# Side-chain requirements for an antibody against a Eubacteriales serine kinase

The site studied here, on a serine kinase from Eubacteriales, mixes nonpolar helical side chains with polar and charged residues and adjoining loops. A binder must cover the nonpolar surface while replacing the hydrogen bonds that nearby polar groups make with water. All structures and changes in binding described here are computed, and none has been measured.

Target sequence, possibly a single domain: MVKKTVKINTMQEADRFNKICSRFDCDMDLARGKYYVDAKSIMGIFSLDLSETLELVADTDEEEKIEKMFADFIQK

Starting antibody Fv: VH: EVQLVESGGVLVKPGGSLKLSCAASGFTFSDYYMSWVRQTPEKRLEWVATIDKGGTKKYYTDDVKGRFTVSRDNARNNLFLQMSHLRSEDTGIYYCSRIDDGGGLDFWGRGTTLTVSS VL: DIQMTQSPTSLSVSVGETVTITCRISENILDLFAWYQQKEGKSPQLLVYATDKLADGVPSRFSGSGSGTQYSLKINSLQSEDFGNYYCQHYIPFFSTFGGGTKVEIK

Predicted complex (target, then binder):
Amino acid sequence: MVKKTVKINTMQEADRFNKICSRFDCDMDLARGKYYVDAKSIMGIFSLDLSETLELVADTDEEEKIEKMFADFIQK
Amino acid sequence: EVQLVESGGVLVKPGGSLKLSCAASGFTFSDYYMSWVRQTPEKRLEWVATIDKGGTKKYYTDDVKGRFTVSRDNARNNLFLQMSHLRSEDTGIYYCSRIDDGGGLDFWGRGTTLTVSS
Amino acid sequence: DIQMTQSPTSLSVSVGETVTITCRISENILDLFAWYQQKEGKSPQLLVYATDKLADGVPSRFSGSGSGTQYSLKINSLQSEDFGNYYCQHYIPFFSTFGGGTKVEIK
């Protein structure tokens, strides 16, 4: 399970984030605390308060692939 | 099976008020965003309003802001559209529709007809 | 203000022909389009959502595509049950705009 702190700044970034998530066969979630949303659901992503940082939770062991594909969103 | 049944459409004079209802069944109503879409006599489709799962966030096309209010009763599986200050341009068939997770309107009711005429 | 133009307004075609219907938007906000079919006296039915995803139960002869300011619905080898009206929809999840419609009728 890979967890990354991410920030999504615009509607265009939210659309792109969603499309990247759809390239993975594993479960992909965005979380804020205990509230989880399916990151493959565009309606789910837009329901979140995107002014805040979120946690990407990917049910995979491919951490390097996650870091590469989500590089524009990952907070340092 | 998913069913959406609209009701309440009638003939109303300009300036009048009316409340449309939509009864939902065959799915967990509170899990879905819902929408009202109308079809004009010229067969154009116009999005009217969207409401979130909990009924707190509401979105309207500019033409109806201040005149229409969308609401829902999740305990009774009903969607509503309260309309006031009706105009002849509001004439049409009003559809209740369900919004899928991908954003498409995946189920539509049969519609209820509103006519606004003197 | 997003302006949207759906073309053509009407088509006269024969069974077995390939049909393409196009929607153009004045500016690119999101890559989210849906397509609907409406037969006479019936409610609209979803064909395609999220630009290129086929709704459940829709035949594979239907496909959606597009990006930027131009989006299309394609019907390969049109069948007799495919005659009717078609509408595109651009959505910004909670807000949307419909195209003016395309009537597809038998030649």

HC and LC denote the binder's heavy and light chains, each numbered sequentially. Every candidate is built on and compared with the baseline, the best design so far.

## 1. HC Y33->F and HC G103->S

HC Y33, in CDR-H1, packs against target M43, while HC G103, in CDR-H3, grazes target I42 and M43. The pair is predicted to be unfavorable for binding. No reliable pose emerges, so the lost hydroxyl and the added serine side chain cannot be judged separately.

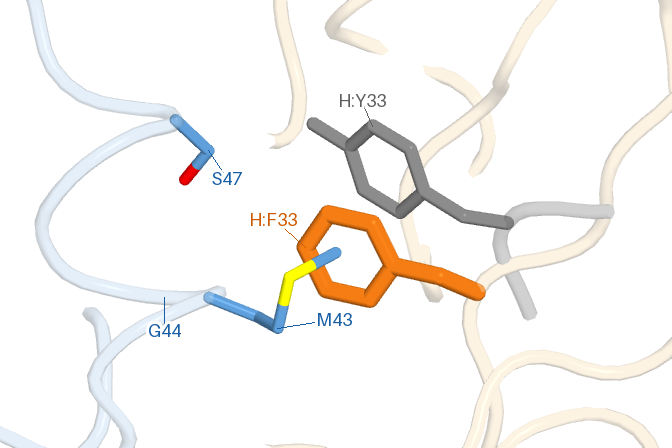
HC Y33->F near target M43, G44 and S47, with the old side chain gray, the new one orange and target residues blue. Each close-up shows one of several predicted models, with close polar atoms joined by dashes; the discussion ignores those that don't recur across predictions.

## 2. HC K57->R and LC P93->N

HC K57, in CDR-H2, lies at the fringe of target S47, and LC P93, in CDR-L3, rests on target F46. Upon these mutations, the complex is predicted to form far less readily. Its geometry is uncertain. Polar asparagine may suit an aromatic neighbor poorly, but either mutation could be responsible.

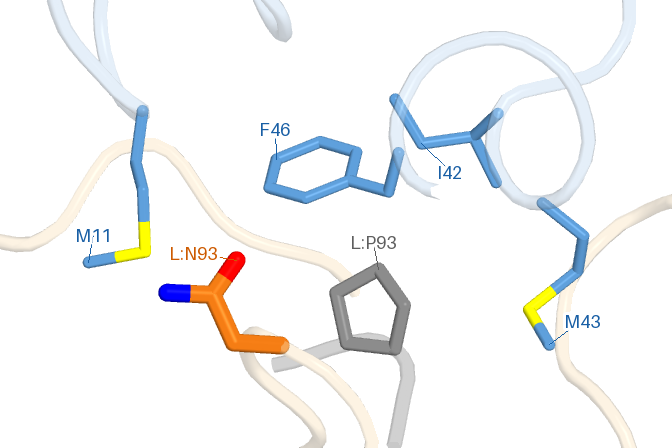
LC P93->N laid onto the baseline pose, near target M11, M43 and F46.

## 3. HC G103->R and LC F94->R

HC G103 only brushes target I42 and M43, whereas LC F94, in CDR-L3, packs against target M43 and F46. Introducing both arginines sharply decreases predicted affinity. The binder cannot be placed with confidence. Long cationic side chains may be difficult to accommodate beside this nonpolar patch.

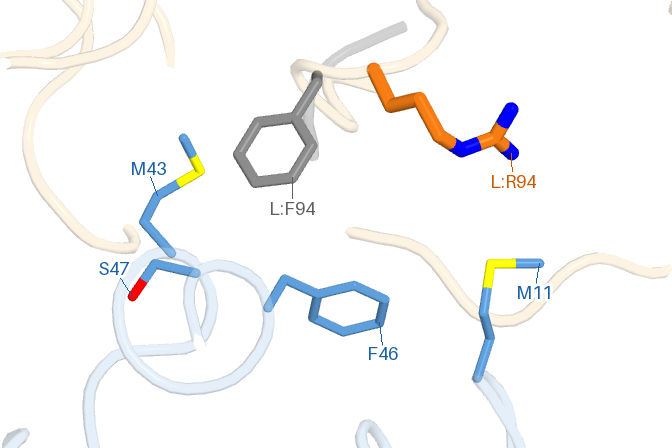
LC F94->R laid onto the baseline pose, near target M11, M43, F46 and S47.

## 4. HC D101->N, LC L30->R and LC L32->E

HC D101, in CDR-H3, packs on target S41 and uses its backbone to hydrogen-bond with target S41 and M43. In CDR-L1, LC L30 contacts target M11, D15 and F46, and LC L32 skims target D15 and I42. Predicted binding with these mutations worsens greatly. No dependable pose results. Replacing two leucines with charged residues plausibly costs nonpolar packing, although no mutation is isolated.

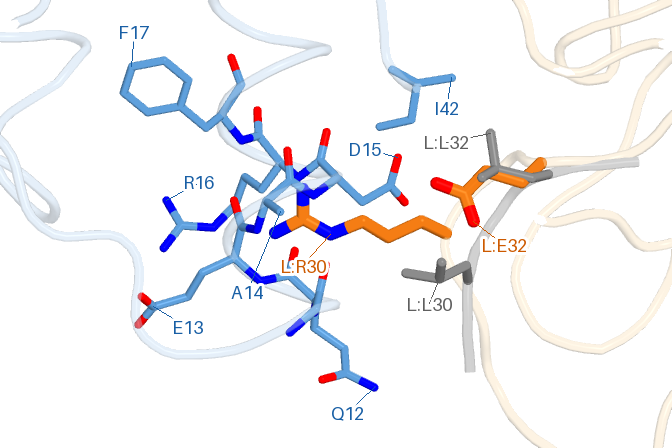
LC L30->R and LC L32->E laid onto the baseline pose, near target M11, Q12, D15 and I42.

## 5. LC P93->L

This candidate changes only the proline that lies against target F46. Per the model, the mutation probably lowers affinity by a wide margin. The pose is unresolved. Since leucine is also nonpolar, the result suggests that proline's ring shape or its restraint of the backbone matters.

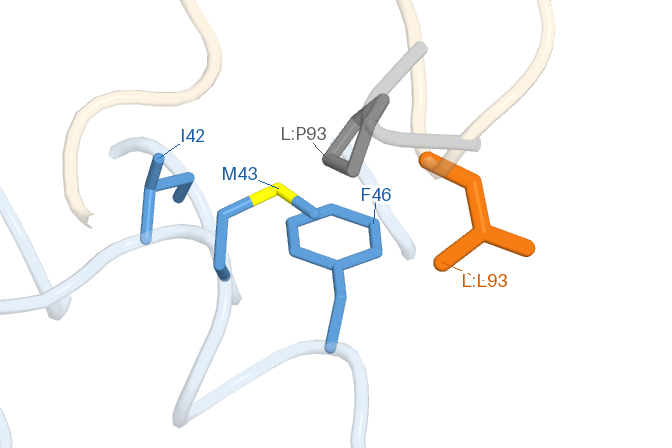
LC P93->L laid onto the baseline pose, near target I42, M43 and F46.

## 6. HC G102->Q

HC G102, in CDR-H3, makes only glancing contact with target I42 and M43. The mutation is predicted to be favorable for binding, and it enters the baseline. Glutamine hydrogen-bonds to the backbone of target K40 and packs on target I42. It likely suits this boundary because its methylenes can cover nonpolar surface while its amide reaches a polar partner.

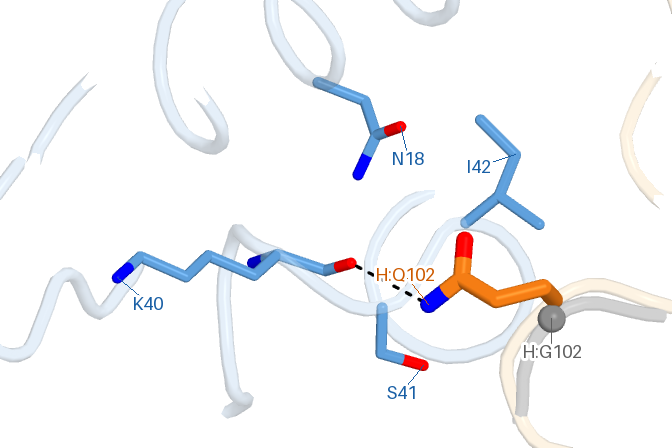
HC G102->Q near target N18, K40, S41 and I42.

## 7. HC Y33->W and HC K53->P

HC Y33 packs on target M43, while HC K53, in CDR-H2, has no persistent target contact. Upon these mutations, the complex is predicted to form more readily, and both are carried forward.

HC W33 hydrogen-bonds to the backbone of target M43 and covers target M43, F46 and S47, while HC P53 stays out of contact. HC K57 gains hydrogen bonds to the backbone of target F46, S47 and L48. Meanwhile, HC Q102 stops packing on target I42, and LC F94 leaves target M43 and F46. The indole's breadth and NH donor offer a plausible explanation, though the proline may contribute by shaping CDR-H2.

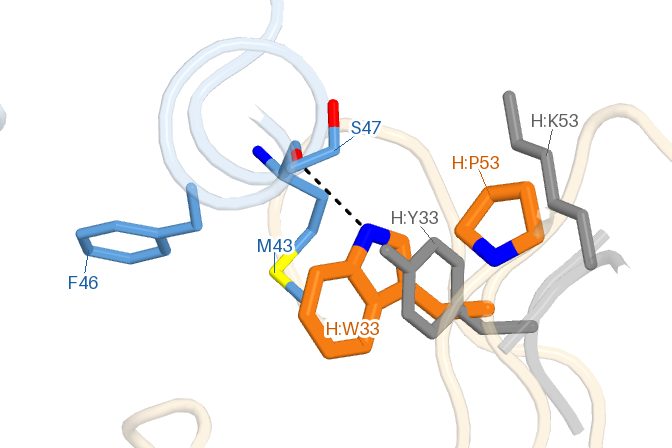
HC Y33->W and HC K53->P, shown with target M43, F46 and S47.

## 8. LC L30->F

LC L30 now packs against target M11, Q12, D15 and F46. Introducing phenylalanine greatly decreases predicted affinity. The ring retains target M11 and D15 but loses Q12 and F46. A new salt bridge between LC D31 and target K19 does not compensate, nor does relief of a like-charge approach between HC D101 and target D38. Branched leucine probably fits here better than a flat ring.

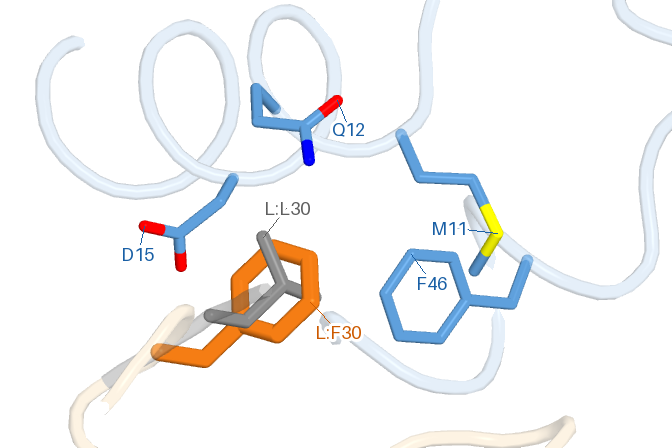
LC L30->F near target M11, Q12, D15 and F46.

## 9. LC L30->R

The same leucine, lying across target M11, Q12, D15 and F46, becomes arginine without accompanying changes. Modelled binding worsens severely. No credible pose is obtained. Although target D15 offers an opposite charge, leucine's compact nonpolar shape appears to matter more.

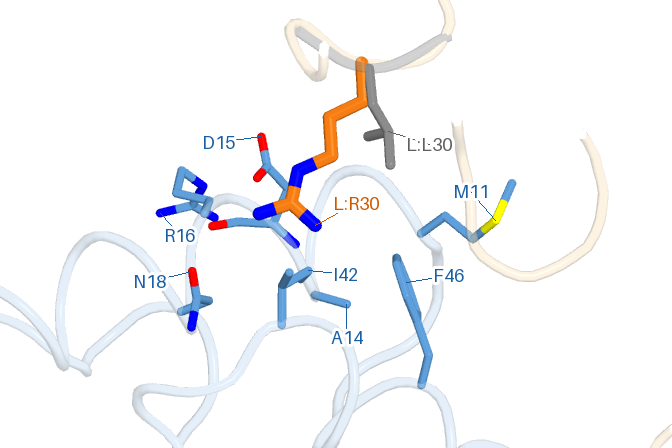
LC L30->R laid onto the baseline pose, near target M11, D15, I42 and F46.

## 10. HC K57->R

HC K57 donates hydrogen bonds to the backbone of target F46, S47 and L48. Per the model, arginine probably lowers affinity. It preserves those bonds and adds packing on target S47, so the contacts do not explain the loss.

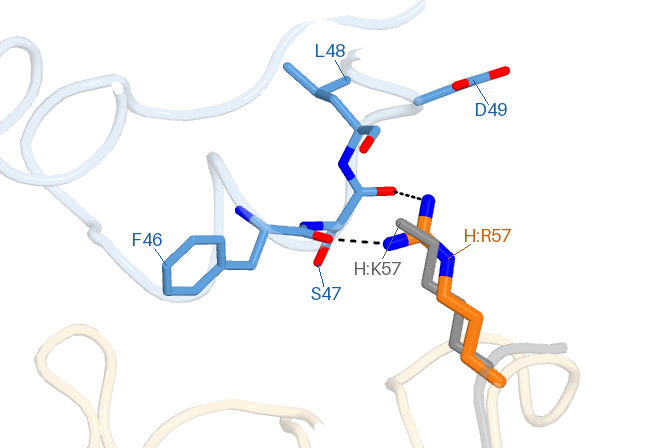
HC K57->R near target F46, S47, L48 and D49.

## 11. HC I99->L, HC D100->N and LC I92->L

In CDR-H3, HC I99 packs on target M43 and HC D100 grazes it, while LC I92, in CDR-L3, packs on target M11. The combination is predicted to be favorable for binding, and all three join the baseline.

Each new residue keeps its predecessor's contact. HC Q102 regains packing on target I42, and HC D101 no longer lies close to target D38. Reduced repulsion and a better-seated CDR-H3 may explain the gain, but no single mutation can be credited.

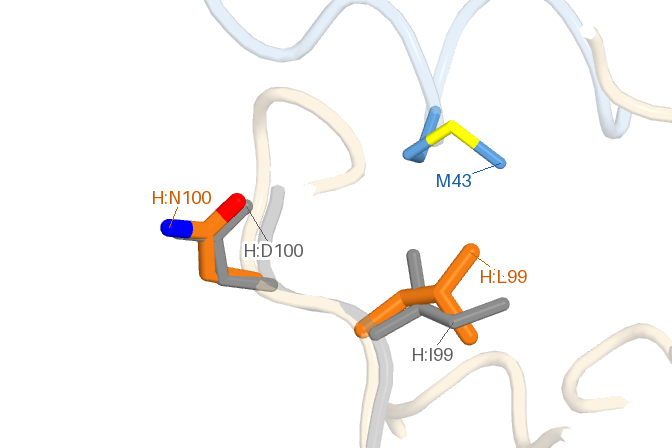
HC I99->L and HC D100->N near target M43.

## 12. HC G103->M and LC P93->R

HC G103 sits at the edge of target M43, and LC P93 lies on target F46. Upon these mutations, the complex is predicted to form much less readily. No trustworthy pose is found. Losing the proline could suffice, as in candidate 5, which leaves the methionine's effect unknown.

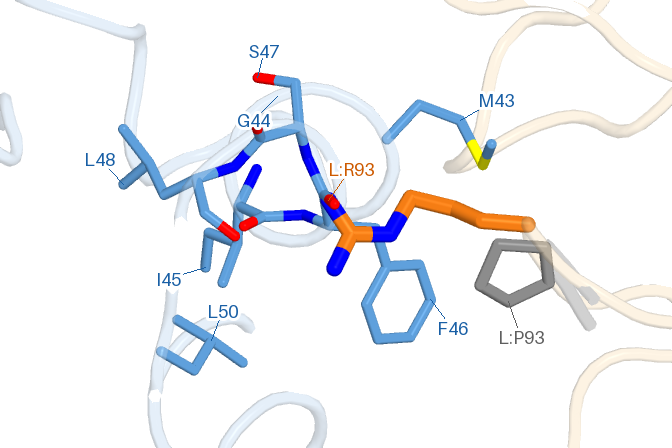
LC P93->R laid onto the baseline pose, near target M43, F46, S47 and L48.

## 13. LC P93->V

Here the proline contacting target F46 gives way to a nonpolar residue of similar size. Introducing valine markedly decreases predicted affinity. Valine still packs on target F46, but LC L92 loses target M11, and HC W33 exchanges packing on target S47 for a hydrogen bond. These shifts suggest that proline helps position its surroundings.

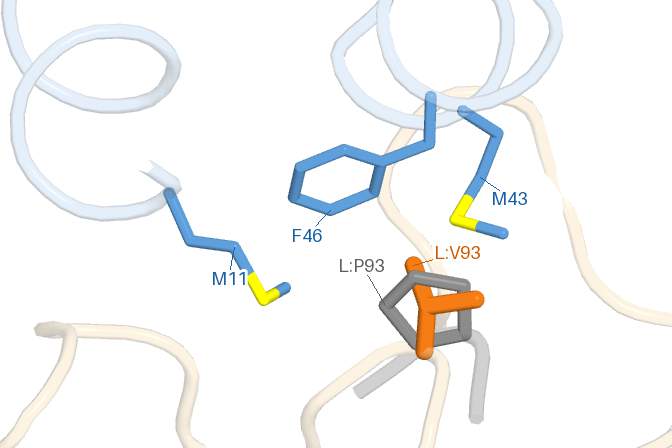
LC P93->V near target M11, M43 and F46.

## 14. LC P93->A

Alanine offers a smaller replacement for the proline against target F46. Predicted binding worsens substantially. The contact with target F46 survives, so the contacts alone do not account for the result. Like every other replacement tried here, alanine lacks the backbone-constraining ring, which is the likeliest common cause.

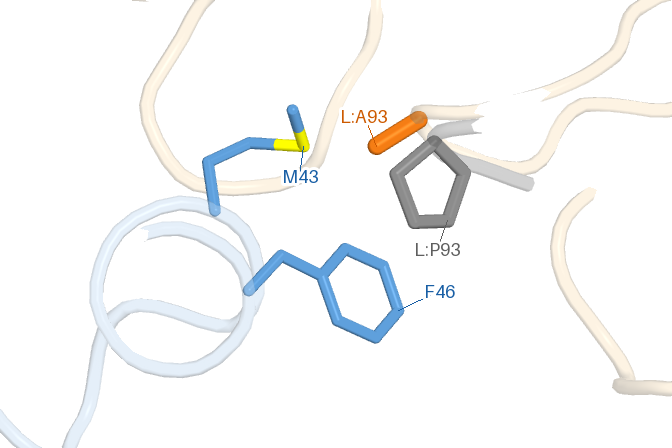
LC P93->A near target M43 and F46.

## 15. LC T51->V and LC F94->D

LC T51, in CDR-L2, makes no lasting target contact, and LC F94 now packs on target M11. Per the model, the pair probably boosts affinity, and both mutations are retained.

LC V51 remains away from the target, and LC D94 only grazes target M11. LC P93 takes up packing on that methionine as LC L92 releases it. The aromatic ring thus seems dispensable in this baseline, but the contacts do not clearly explain the gain or assign it to either mutation.

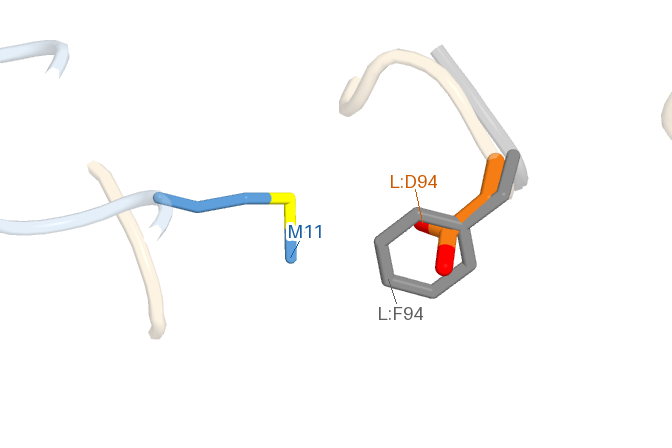
LC F94->D near target M11.

## 16. LC L30->Y

In this baseline, LC L30 packs on target Q12 and D15. The mutation is predicted to be strongly unfavorable for binding. Tyrosine keeps both contacts and adds target M11. Packing also appears between HC K57 and target S47, LC L32 and target F46, and LC D94 and target M11. These additions do not explain the loss; as with phenylalanine, the ring may simply fit less well than leucine.

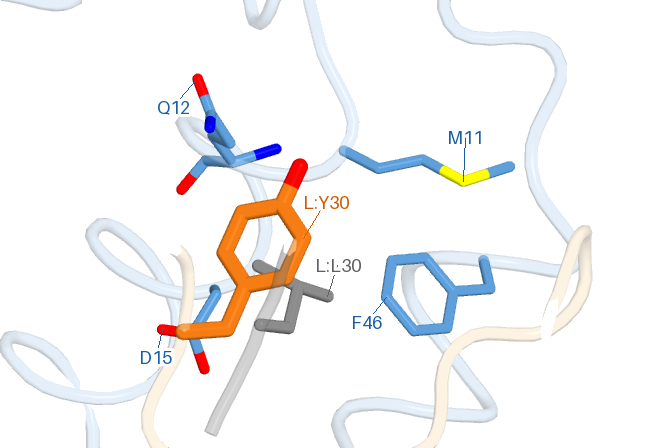
LC L30->Y near target M11, Q12, D15 and F46.

## The resulting design

The best design is candidate 15, which carries HC Y33->W, K53->P, I99->L, D100->N and G102->Q, together with LC T51->V, I92->L and F94->D. It is predicted to bind far better than the starting antibody, and its interface is modelled with confidence.

Final sequence: VH: EVQLVESGGVLVKPGGSLKLSCAASGFTFSDYWMSWVRQTPEKRLEWVATIDPGGTKKYYTDDVKGRFTVSRDNARNNLFLQMSHLRSEDTGIYYCSRLNDQGGLDFWGRGTTLTVSS VL: DIQMTQSPTSLSVSVGETVTITCRISENILDLFAWYQQKEGKSPQLLVYAVDKLADGVPSRFSGSGSGTQYSLKINSLQSEDFGNYYCQHYLPDFSTFGGGTKVEIK

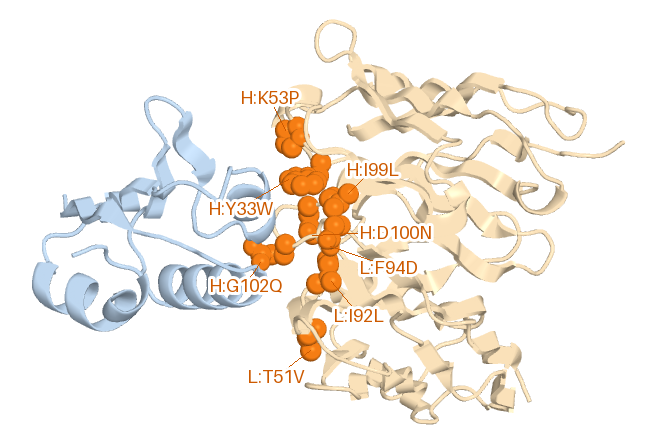
The whole final complex, with the target pale blue, the binder pale orange and side chains that differ from the start as orange spheres.

## What the site requires

The predictions favor nonpolar cover over target M43 and F46, bordered by hydrogen bonds to the target's backbone. HC W33 supplies both a broad ring and a donor, while aliphatic HC L99 adds packing on target M43. HC D101 anchors CDR-H3 through backbone hydrogen bonds with target S41, I42 and M43. Beside it, the long neutral amide side chain of HC Q102 reaches the backbone of target K40 and covers I42. At HC 57, lysine is preferred to arginine for engaging the backbone of target F46 and L48.

On the light chain, the predictions favor leucine at LC 30, against target Q12 and D15, and proline at LC 93, against target M11 and F46. They argue against aromatic rings or arginine at LC 30 and against every replacement tried at LC 93, including nonpolar ones. Glycine is the cautious choice at HC 103, although its replacements appear only alongside other mutations. At this site, preserving or adding contacts does not by itself ensure better predicted binding.